Researcher: The target is a DUF6953 family protein from Hyphomicrobiales, with this sequence: MAEADIDKQDGEHSVFEKAAKWMHEALQEKGYLDQGVAVASIRRLFGQDVTYQNENGNLAISKKVLKLFKKLTEDDFVWDKSDRAWKKRTARHKPGRQQD

The starting minibinder is: DDEEEDVEDPEATAFARRHAKDPEGGYYYLKIVRNIKRRRARIALYFIEYLVEEASARGLRPFLRFLRRRFGDSEQRDVYREVARLIRAALAAA

Predicted structure:
């Protein structure tokens, strides 16, 4: 049965890569990406595997997705801990990714 | 790690619990209120898109009334007006 071999891999990037790409594009589009928005959006679009339940019982973004997203966003964006959001880097930001 | 961010406001929390269909909707109500209070208009408006996808008219109309009561005569009224305009536009488009 040739159709039994329908290629689910279909040459597409993994769901983790797709989620990271989505987050990068969303952040580029608006210059701002809220973590809660990101979690809800990627779970809805790419399934529950791109998320996990952290030790507090809250839904969080897969570490695989975050690692890929970090590579895509490197020096152009920062993490704002107070807002729990990624933002476009400005001259006022200190060196490094994490901002208070 | 920062503690639970004061959760903003008991009144807003009560509104979210009563009107949100799910935790995501509740989150967006609270974020909008927080950012109106902080006069961060662009961030408050950022959340409107996500709220309108999650909320129904049953939640959005009471939210407009809540915001007007809370912010209509406040220092934040200009931010409130921007937010309310977008919510009204979303209701009209539905």
């Amino acid at each position: 049965m040739a159709e039994a071999d329908i290629d689910k891999q279909d040459g597409e990037h993994s769901v983790f890569e797709k989620a990271a790409k989505w987050m990068h594009e969303a952040l580029q589009e608006k210059g701002y990406l809220d973590q809660g928005v990101a979690v809800a959006s990627i779970r809805r679009l790419f399934g529950q595997d791109v998320t996990y339940q952290n030790e507090n019982g809250n839904l969080a973004i897969s570490k695989k997705v975050l690692k890929l997203f970090k590579k895509l966003t490197e020096d152009d964006f920062v993490w704002d801990k107070s807002d729990r959001a990624w933002k476009k880097r400005t001259a006022r930001h200190k060196p490094g990714r994490q901002q208070d | 790690d920062d503690e639970e961010e004061d959760v903003e406001d008991p009144e807003a929390t009560a509104f979210a619990r009563r009107h949100a269909k799910d935790p995501e909707g509740g989150y967006y109500y609270l974020k909008i209120v927080r950012n109106i209070k902080r006069r961060r208009a662009r961030i408050a408006l950022y959340f409107i898109e996500y709220l309108v996808e999650e909320a129904s008219a049953r939640g959005l109309r009471p939210f407009l009334r809540f915001l007007r009561r809370r912010f209509g005569d406040s220092e934040q009224r200009d931010v409130y007006r921007e937010v309310a305009r977008l919510i009204r536009a979303a209701l009209a488009a539905a």

Modeller: Every structure and every shift in binding described here is computed, with nothing measured.

Researcher: The first variant makes Y28D and E53Q in the binder. Y28, in helix 2, grazes target V37 and A40, while E53, in helix 3, has no lasting contact. What happens?

Modeller: It ranks far worse than the start, with no reliable placement on the target. A charge beside that nonpolar patch may be costly, though the two changes aren't separated.

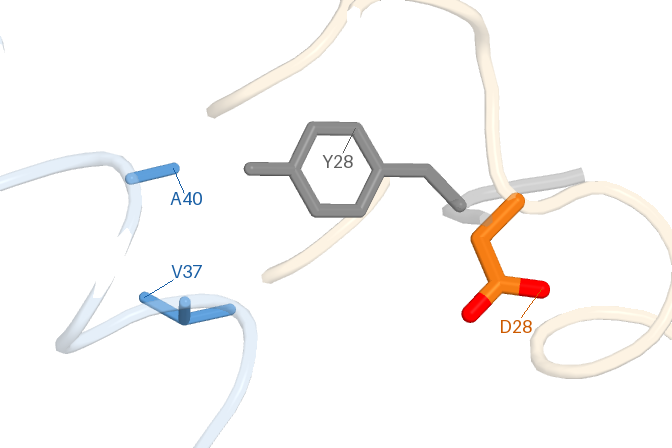
Y28D laid onto the earlier pose near target V37 and A40, with the old side chain gray, the new one orange and target residues blue. Each close-up shows one of several predicted models, with close polar atoms joined by dashes; only those that persist from model to model count as bonds in the text.

Researcher: What about Y27R? This helix 2 tyrosine hydrogen-bonds to target D34 and lies against D34 and G36.

Modeller: That is a large predicted loss. Arginine still rests on target G36 but makes no bond to D34, despite their opposite charges. A flexible chain probably replaces the flat, hydrogen-bonding ring poorly.

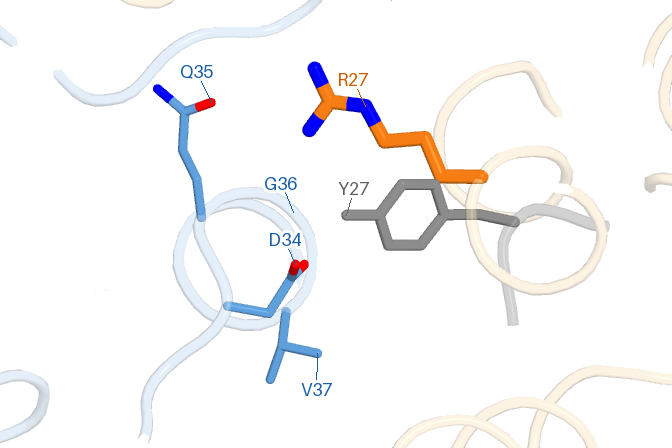
Y27R beside target D34, Q35, G36 and V37.

Researcher: And D2A, in a binder loop that only brushes target R84?

Modeller: It comes out far behind in the prediction. The binder shifts, and the alanine lightly touches target Q35, W79, R84 and Q98. Such faint contacts don't explain the size of the loss.

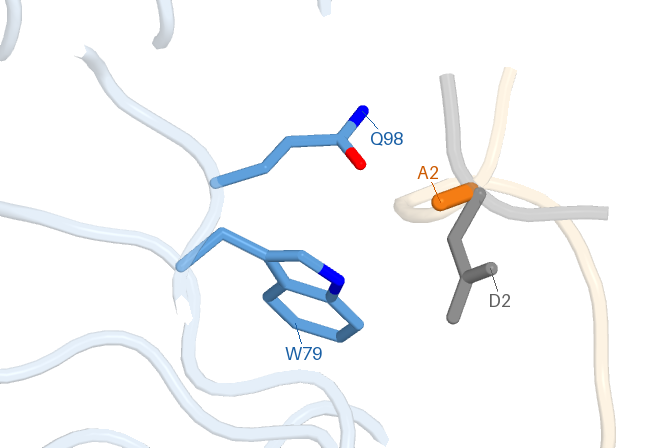
D2A near target W79 and Q98, with the old binder laid onto the new pose.

Researcher: F47H and Y50Q are both in helix 3. F47 sits against target D34 and V37, and Y50 against V37. How does the pair do?

Modeller: It ranks far worse, and its position on the target is uncertain. Both replacements are more polar, so together they may strip the hydrophobic cover from target V37.

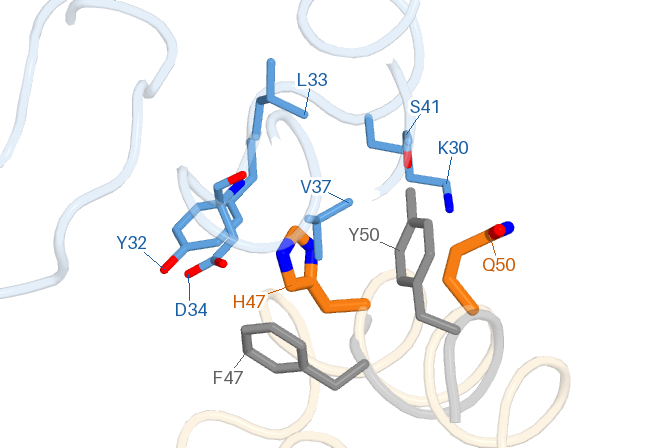
F47H and Y50Q laid onto the earlier pose, with target Y32, D34, V37 and S41.

Researcher: Suppose Y27R and F47H come with I43M. The two rings meet the target around D34, and I43, in helix 3, leans on target Y32.

Modeller: This is expected to be a much weaker binder, and no dependable pose emerges. Y27R is damaging alone, so we learn little about the methionine.

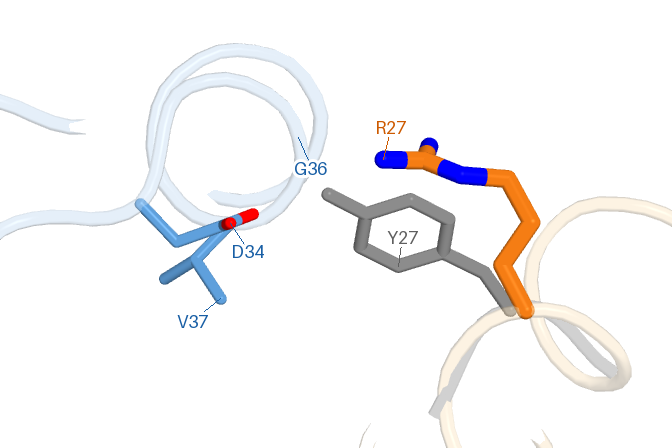
Y27R laid onto the earlier pose beside target D34, G36 and V37.

Researcher: What of Y27R with K31R and D78R? Binder Y27 hydrogen-bonds to target D34, K31 forms a salt bridge with it from one turn along, and D78, in helix 5, has no regular partner.

Modeller: The predicted loss is large, so the start remains the current lead. No bound arrangement is trustworthy. Extra positive charge apparently doesn't compensate for losing the tyrosine.

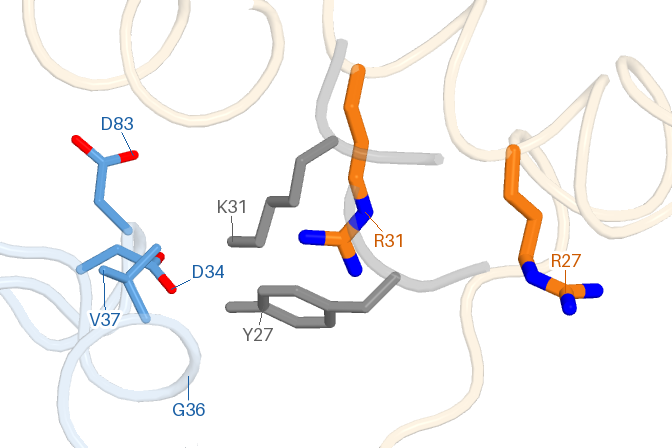
Y27R and K31R laid onto the earlier pose, with target D34, G36, V37 and D83.

Researcher: Next are D1S, at the binder's N-terminus, and G25V, in helix 2. Neither old residue keeps contact with the target.

Modeller: The variant ranks better and becomes the current lead, carrying both changes forward. Neither new residue engages the target, so contacts don't explain the gain. Replacing a flexible glycine might steady helix 2, but the credit can't be assigned to either change.

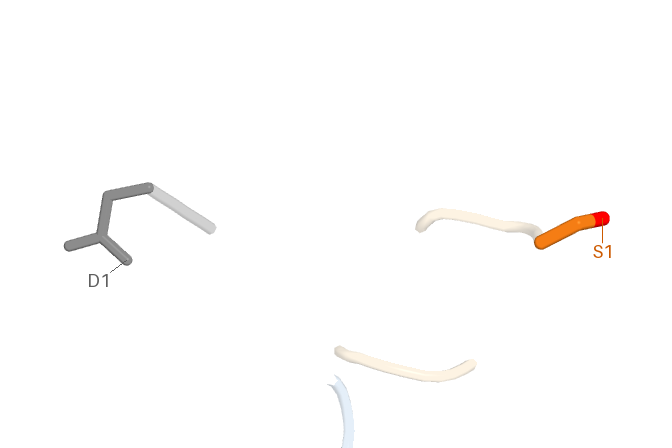
D1S with the old binder laid onto the new pose and no target residue near enough to draw.

Researcher: How about E24D and E49N? E24, in helix 2, rests on target A40, and E49, in helix 3, makes a salt bridge with target K30.

Modeller: They come out behind in the prediction. Binder D24 gains a salt bridge to target R44, while the neutral N49 hardly reaches target K30. The new charge pair may not repay the lost one and the lost packing.

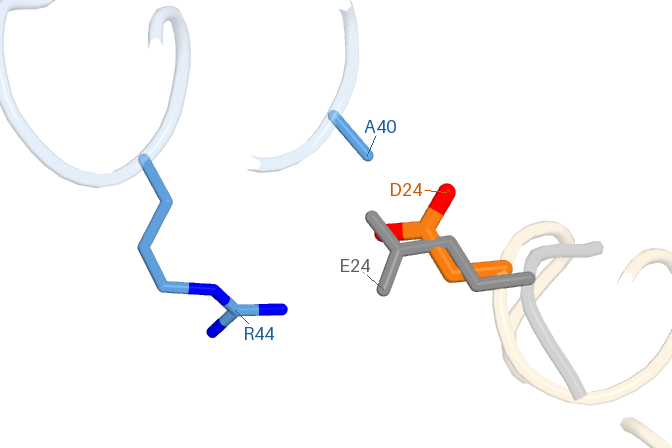
E24D with target A40 and R44.

Researcher: What does Y27R do alone on this lead, where the tyrosine still meets target D34 and G36?

Modeller: It ranks worse. The arginine only skims target A40, while binder R42 gains a hydrogen bond to the backbone of target K30. That seems too little to replace the tyrosine's contacts.

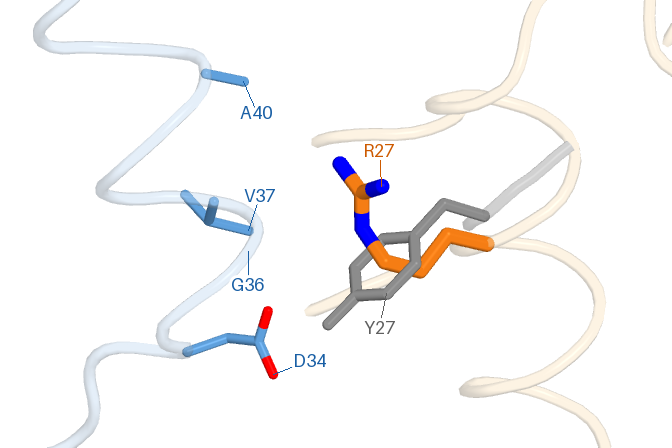
Y27R with target D34, G36, V37 and A40.

Researcher: And Y28L, where the tyrosine just brushes target V37?

Modeller: That gives a predicted gain, and L28 joins the current lead. Leucine touches target V37 just as lightly. Elsewhere, binder K31 gains a hydrogen bond to the backbone of target D83, and binder Y46 comes off target V37. The smaller nonpolar side chain may let helix 2 settle more favorably.

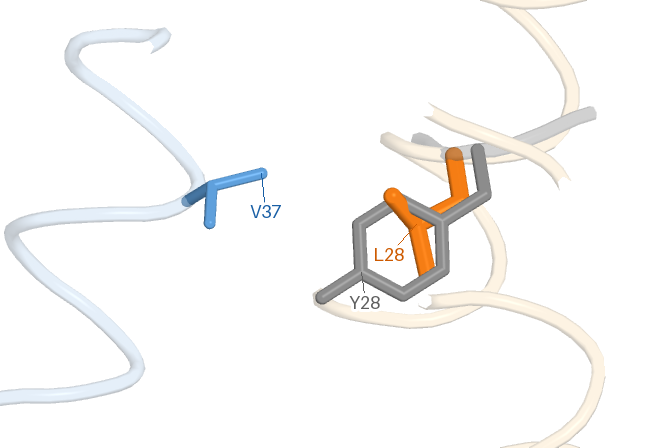
Y28L beside target V37.

Researcher: Now take T13V, Y27R and P62A. T13 and P62, in helices 1 and 4, lack stable target contacts. Y27 keeps its earlier contacts and here also hydrogen-bonds to the backbone of target G36.

Modeller: The variant falls far behind in the prediction. Binder V13 and A62 stay uninvolved, while R27 forms a salt bridge with target D34 and lies on G36, without the backbone bond. Even a charge pair seems a poor substitute for the ring, though the other changes could contribute.

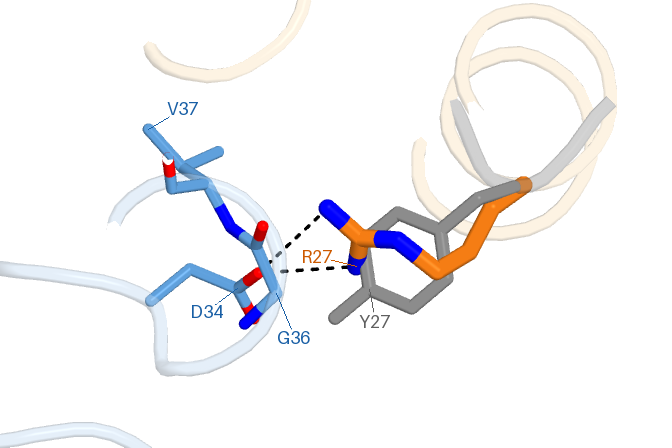
Y27R near target D34, G36 and V37.

Researcher: What about Y27A with K31H? Both old residues bond to target D34, and they also reach the target backbone, at G36 and D83 respectively.

Modeller: Much weaker binding is expected, and the binder has no convincing placement. Alanine's side chain can't hydrogen-bond, and histidine is shorter than lysine and mostly neutral, so the hold on target D34 probably suffers twice.

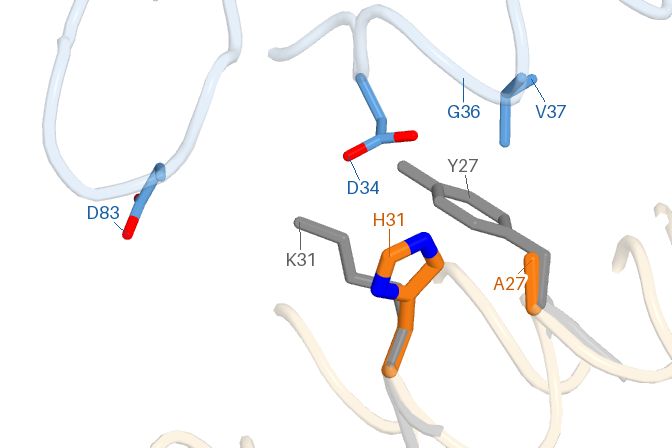
Y27A and K31H laid onto the earlier pose, with target D34, G36, V37 and D83.

Researcher: Consider E3D, E24Y and E54Q. Binder E3 is in a loop without a steady partner. E24 lies on target A40, and in this lead both E24 and helix 3's E54 form salt bridges with target R44.

Modeller: This comes out ahead in the prediction, and all three changes enter the current lead. Binder Y24 covers target V37 and A40, Q54 only grazes target R44, and D3 stays free. Both salt bridges go, so broader nonpolar packing plausibly outweighs them, although no variant isolates E24Y.

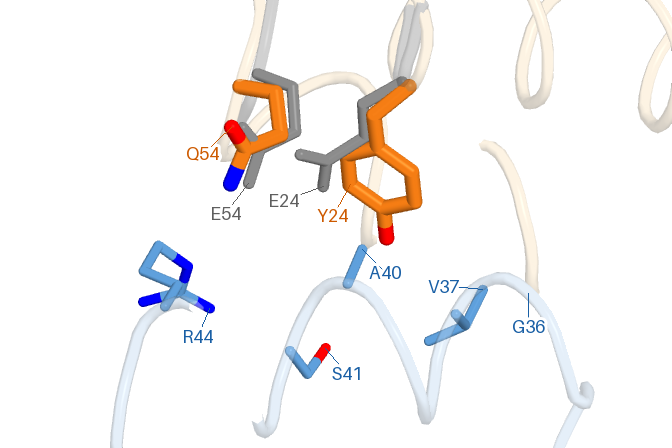
E24Y and E54Q with target G36, V37, A40, S41 and R44.

Researcher: And Y27H with E53M? The tyrosine bonds to and lies against target D34 and G36, while the glutamate holds nothing on the target.

Modeller: They rank about level with the current lead, which stays. Histidine keeps the hydrogen bond to target D34 and the packing on G36, and methionine finds no partner. Binder D6 and R34 gain hydrogen bonds to target S82, and binder F47 now meets target Y32. A polar ring seems to preserve much of tyrosine's role, perhaps helped by those additions.

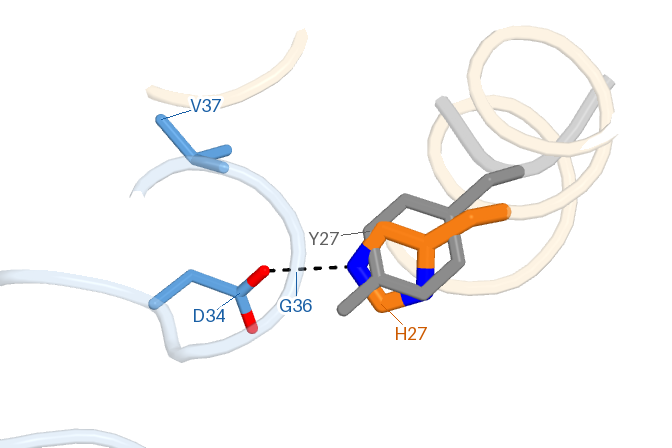
Y27H beside target D34, G36 and V37.

Researcher: What follows from K31P and Y46A? K31 links target D34 and D83. Y46, in helix 3, lies across target K30, Y32 and D34 and hydrogen-bonds to the D34 backbone.

Modeller: A large predicted loss, with no credible pose. Proline removes the charge and may distort helix 2, while alanine gives up a broad contact surface. Either could be responsible.

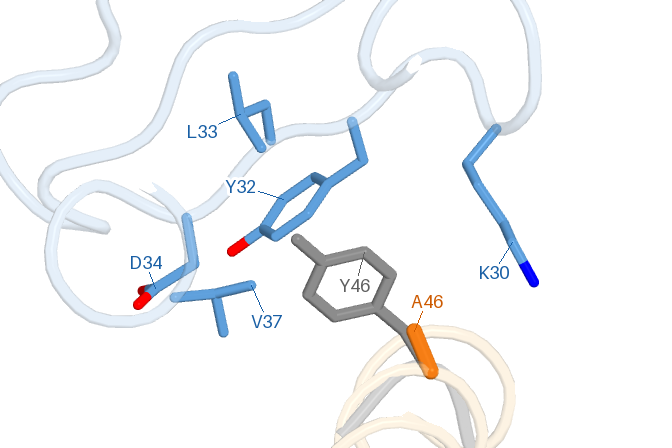
Y46A laid onto the earlier pose, with target K30, Y32, L33, D34 and V37.

Researcher: How do Y24F, L28D and E53Q fare? Binder Y24 covers target V37 and A40, L28 brushes that valine, and E53 has no lasting contact.

Modeller: They rank far worse. The binder moves, putting its F24 against target V39, A40 and L59 and its Y46 against target V37. Neither D28 nor Q53 holds the target. Aspartate near the nonpolar patch is again a suspect, but both variants containing it also carry E53Q.

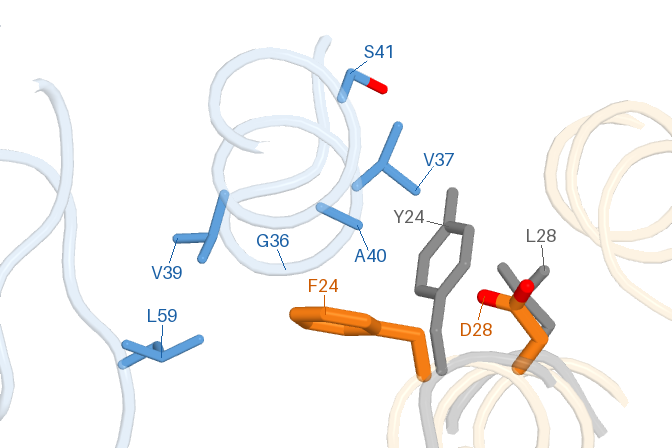
Y24F and L28D with target V37, V39, A40 and L59.

Researcher: What about R38S and F47Y? R38, in helix 2, now just touches target S82, and F47 rests on target D34 and V37.

Modeller: The prediction is essentially unchanged, and neither is kept. Tyrosine retains that packing, extends it to target Y32, and hydrogen-bonds to Y32 and D34. Serine makes no steady contact, while binder R34 gains a hydrogen bond to target S82 and a salt bridge to target D83. The added polar bonds may only repay the cost of shedding water.

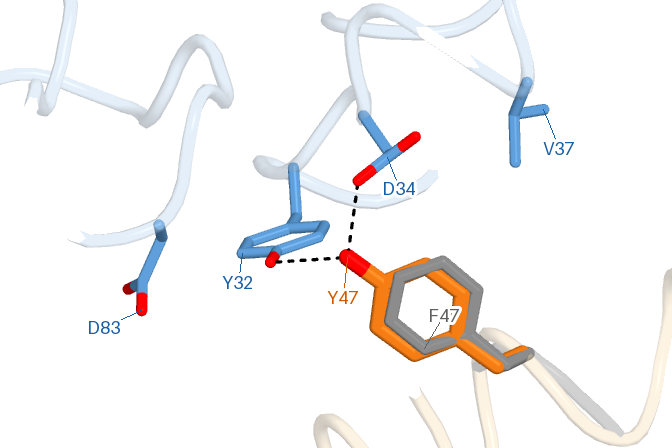
F47Y with target Y32, D34, V37 and D83.

Researcher: Take L28W, Y46S and E49D. Binder L28 grazes target V37, Y46 spans target K30, Y32 and D34, and E49 pairs with target K30.

Modeller: That is expected to bind far more weakly, and it can't be placed reliably. Tryptophan may crowd the interface, serine lacks the ring, and aspartate has less reach, but their effects can't be separated.

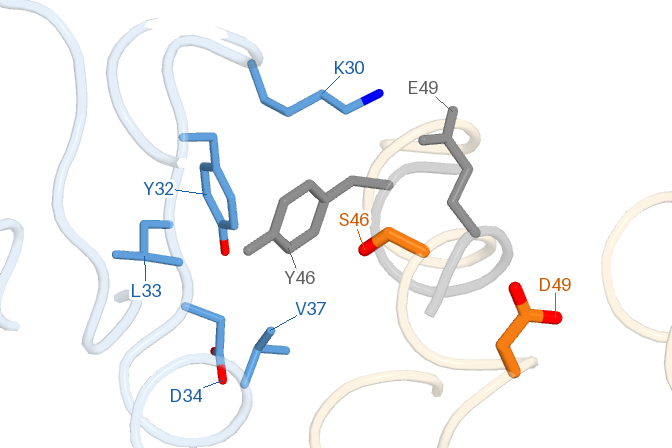
Y46S and E49D with target K30, Y32, L33, D34 and V37.

Researcher: And L28F alone, replacing the leucine that lightly touches target V37?

Modeller: It ranks far worse. Phenylalanine presses on target V37, as binder Y46 now does, while binder Y24 loses its contact there. The rigid ring may displace a more useful neighbor, which fits leucine also outranking tyrosine at this position.

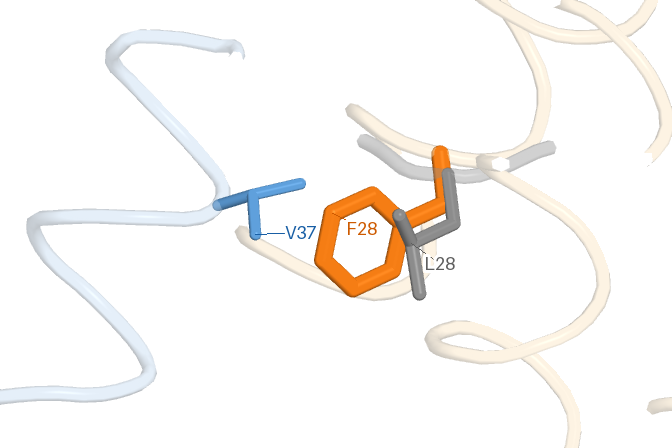
L28F beside target V37.

Researcher: Which design is best overall?

Modeller: The one carrying D1S, E3D, E24Y, G25V, Y28L and E54Q. It ranks far better than the start, and its interface is predicted with confidence. Its sequence is: SDDEEDVEDPEATAFARRHAKDPYVGYLYLKIVRNIKRRRARIALYFIEYLVEQASARGLRPFLRFLRRRFGDSEQRDVYREVARLIRAALAAA

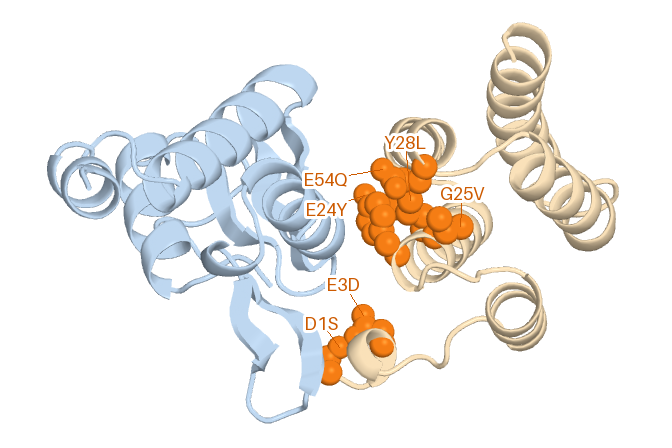
The whole final complex, with the target pale blue, the binder pale orange and side chains that differ from the start as orange spheres.

Researcher: So what does this target want from a binder?

Modeller: The predictions favor surrounding target D34 with rings and bonding partners from helices 2 and 3. Binder position 27 suits a hydrogen-bonding ring, tyrosine or possibly histidine. Lysine at 31 reaches target D34 and D83, tyrosine at 46 spans target K30, Y32 and D34, and position 47 appears to accept phenylalanine or tyrosine.

They also favor covering target V37 and A40, using binder Y24 and Y50, with a modest leucine at 28. The best design keeps I43 against target Y32, and salt bridges from binder E49 to target K30 and binder R40 to target D83, though none of these is tested alone.

They most clearly disfavor arginine at binder position 27 and aromatic bulk at 28, and even the peripheral D2A ranks poorly. Combined changes also argue against aspartate at 28, proline or histidine at 31, small residues at 46, and pairing histidine at 47 with glutamine at 50.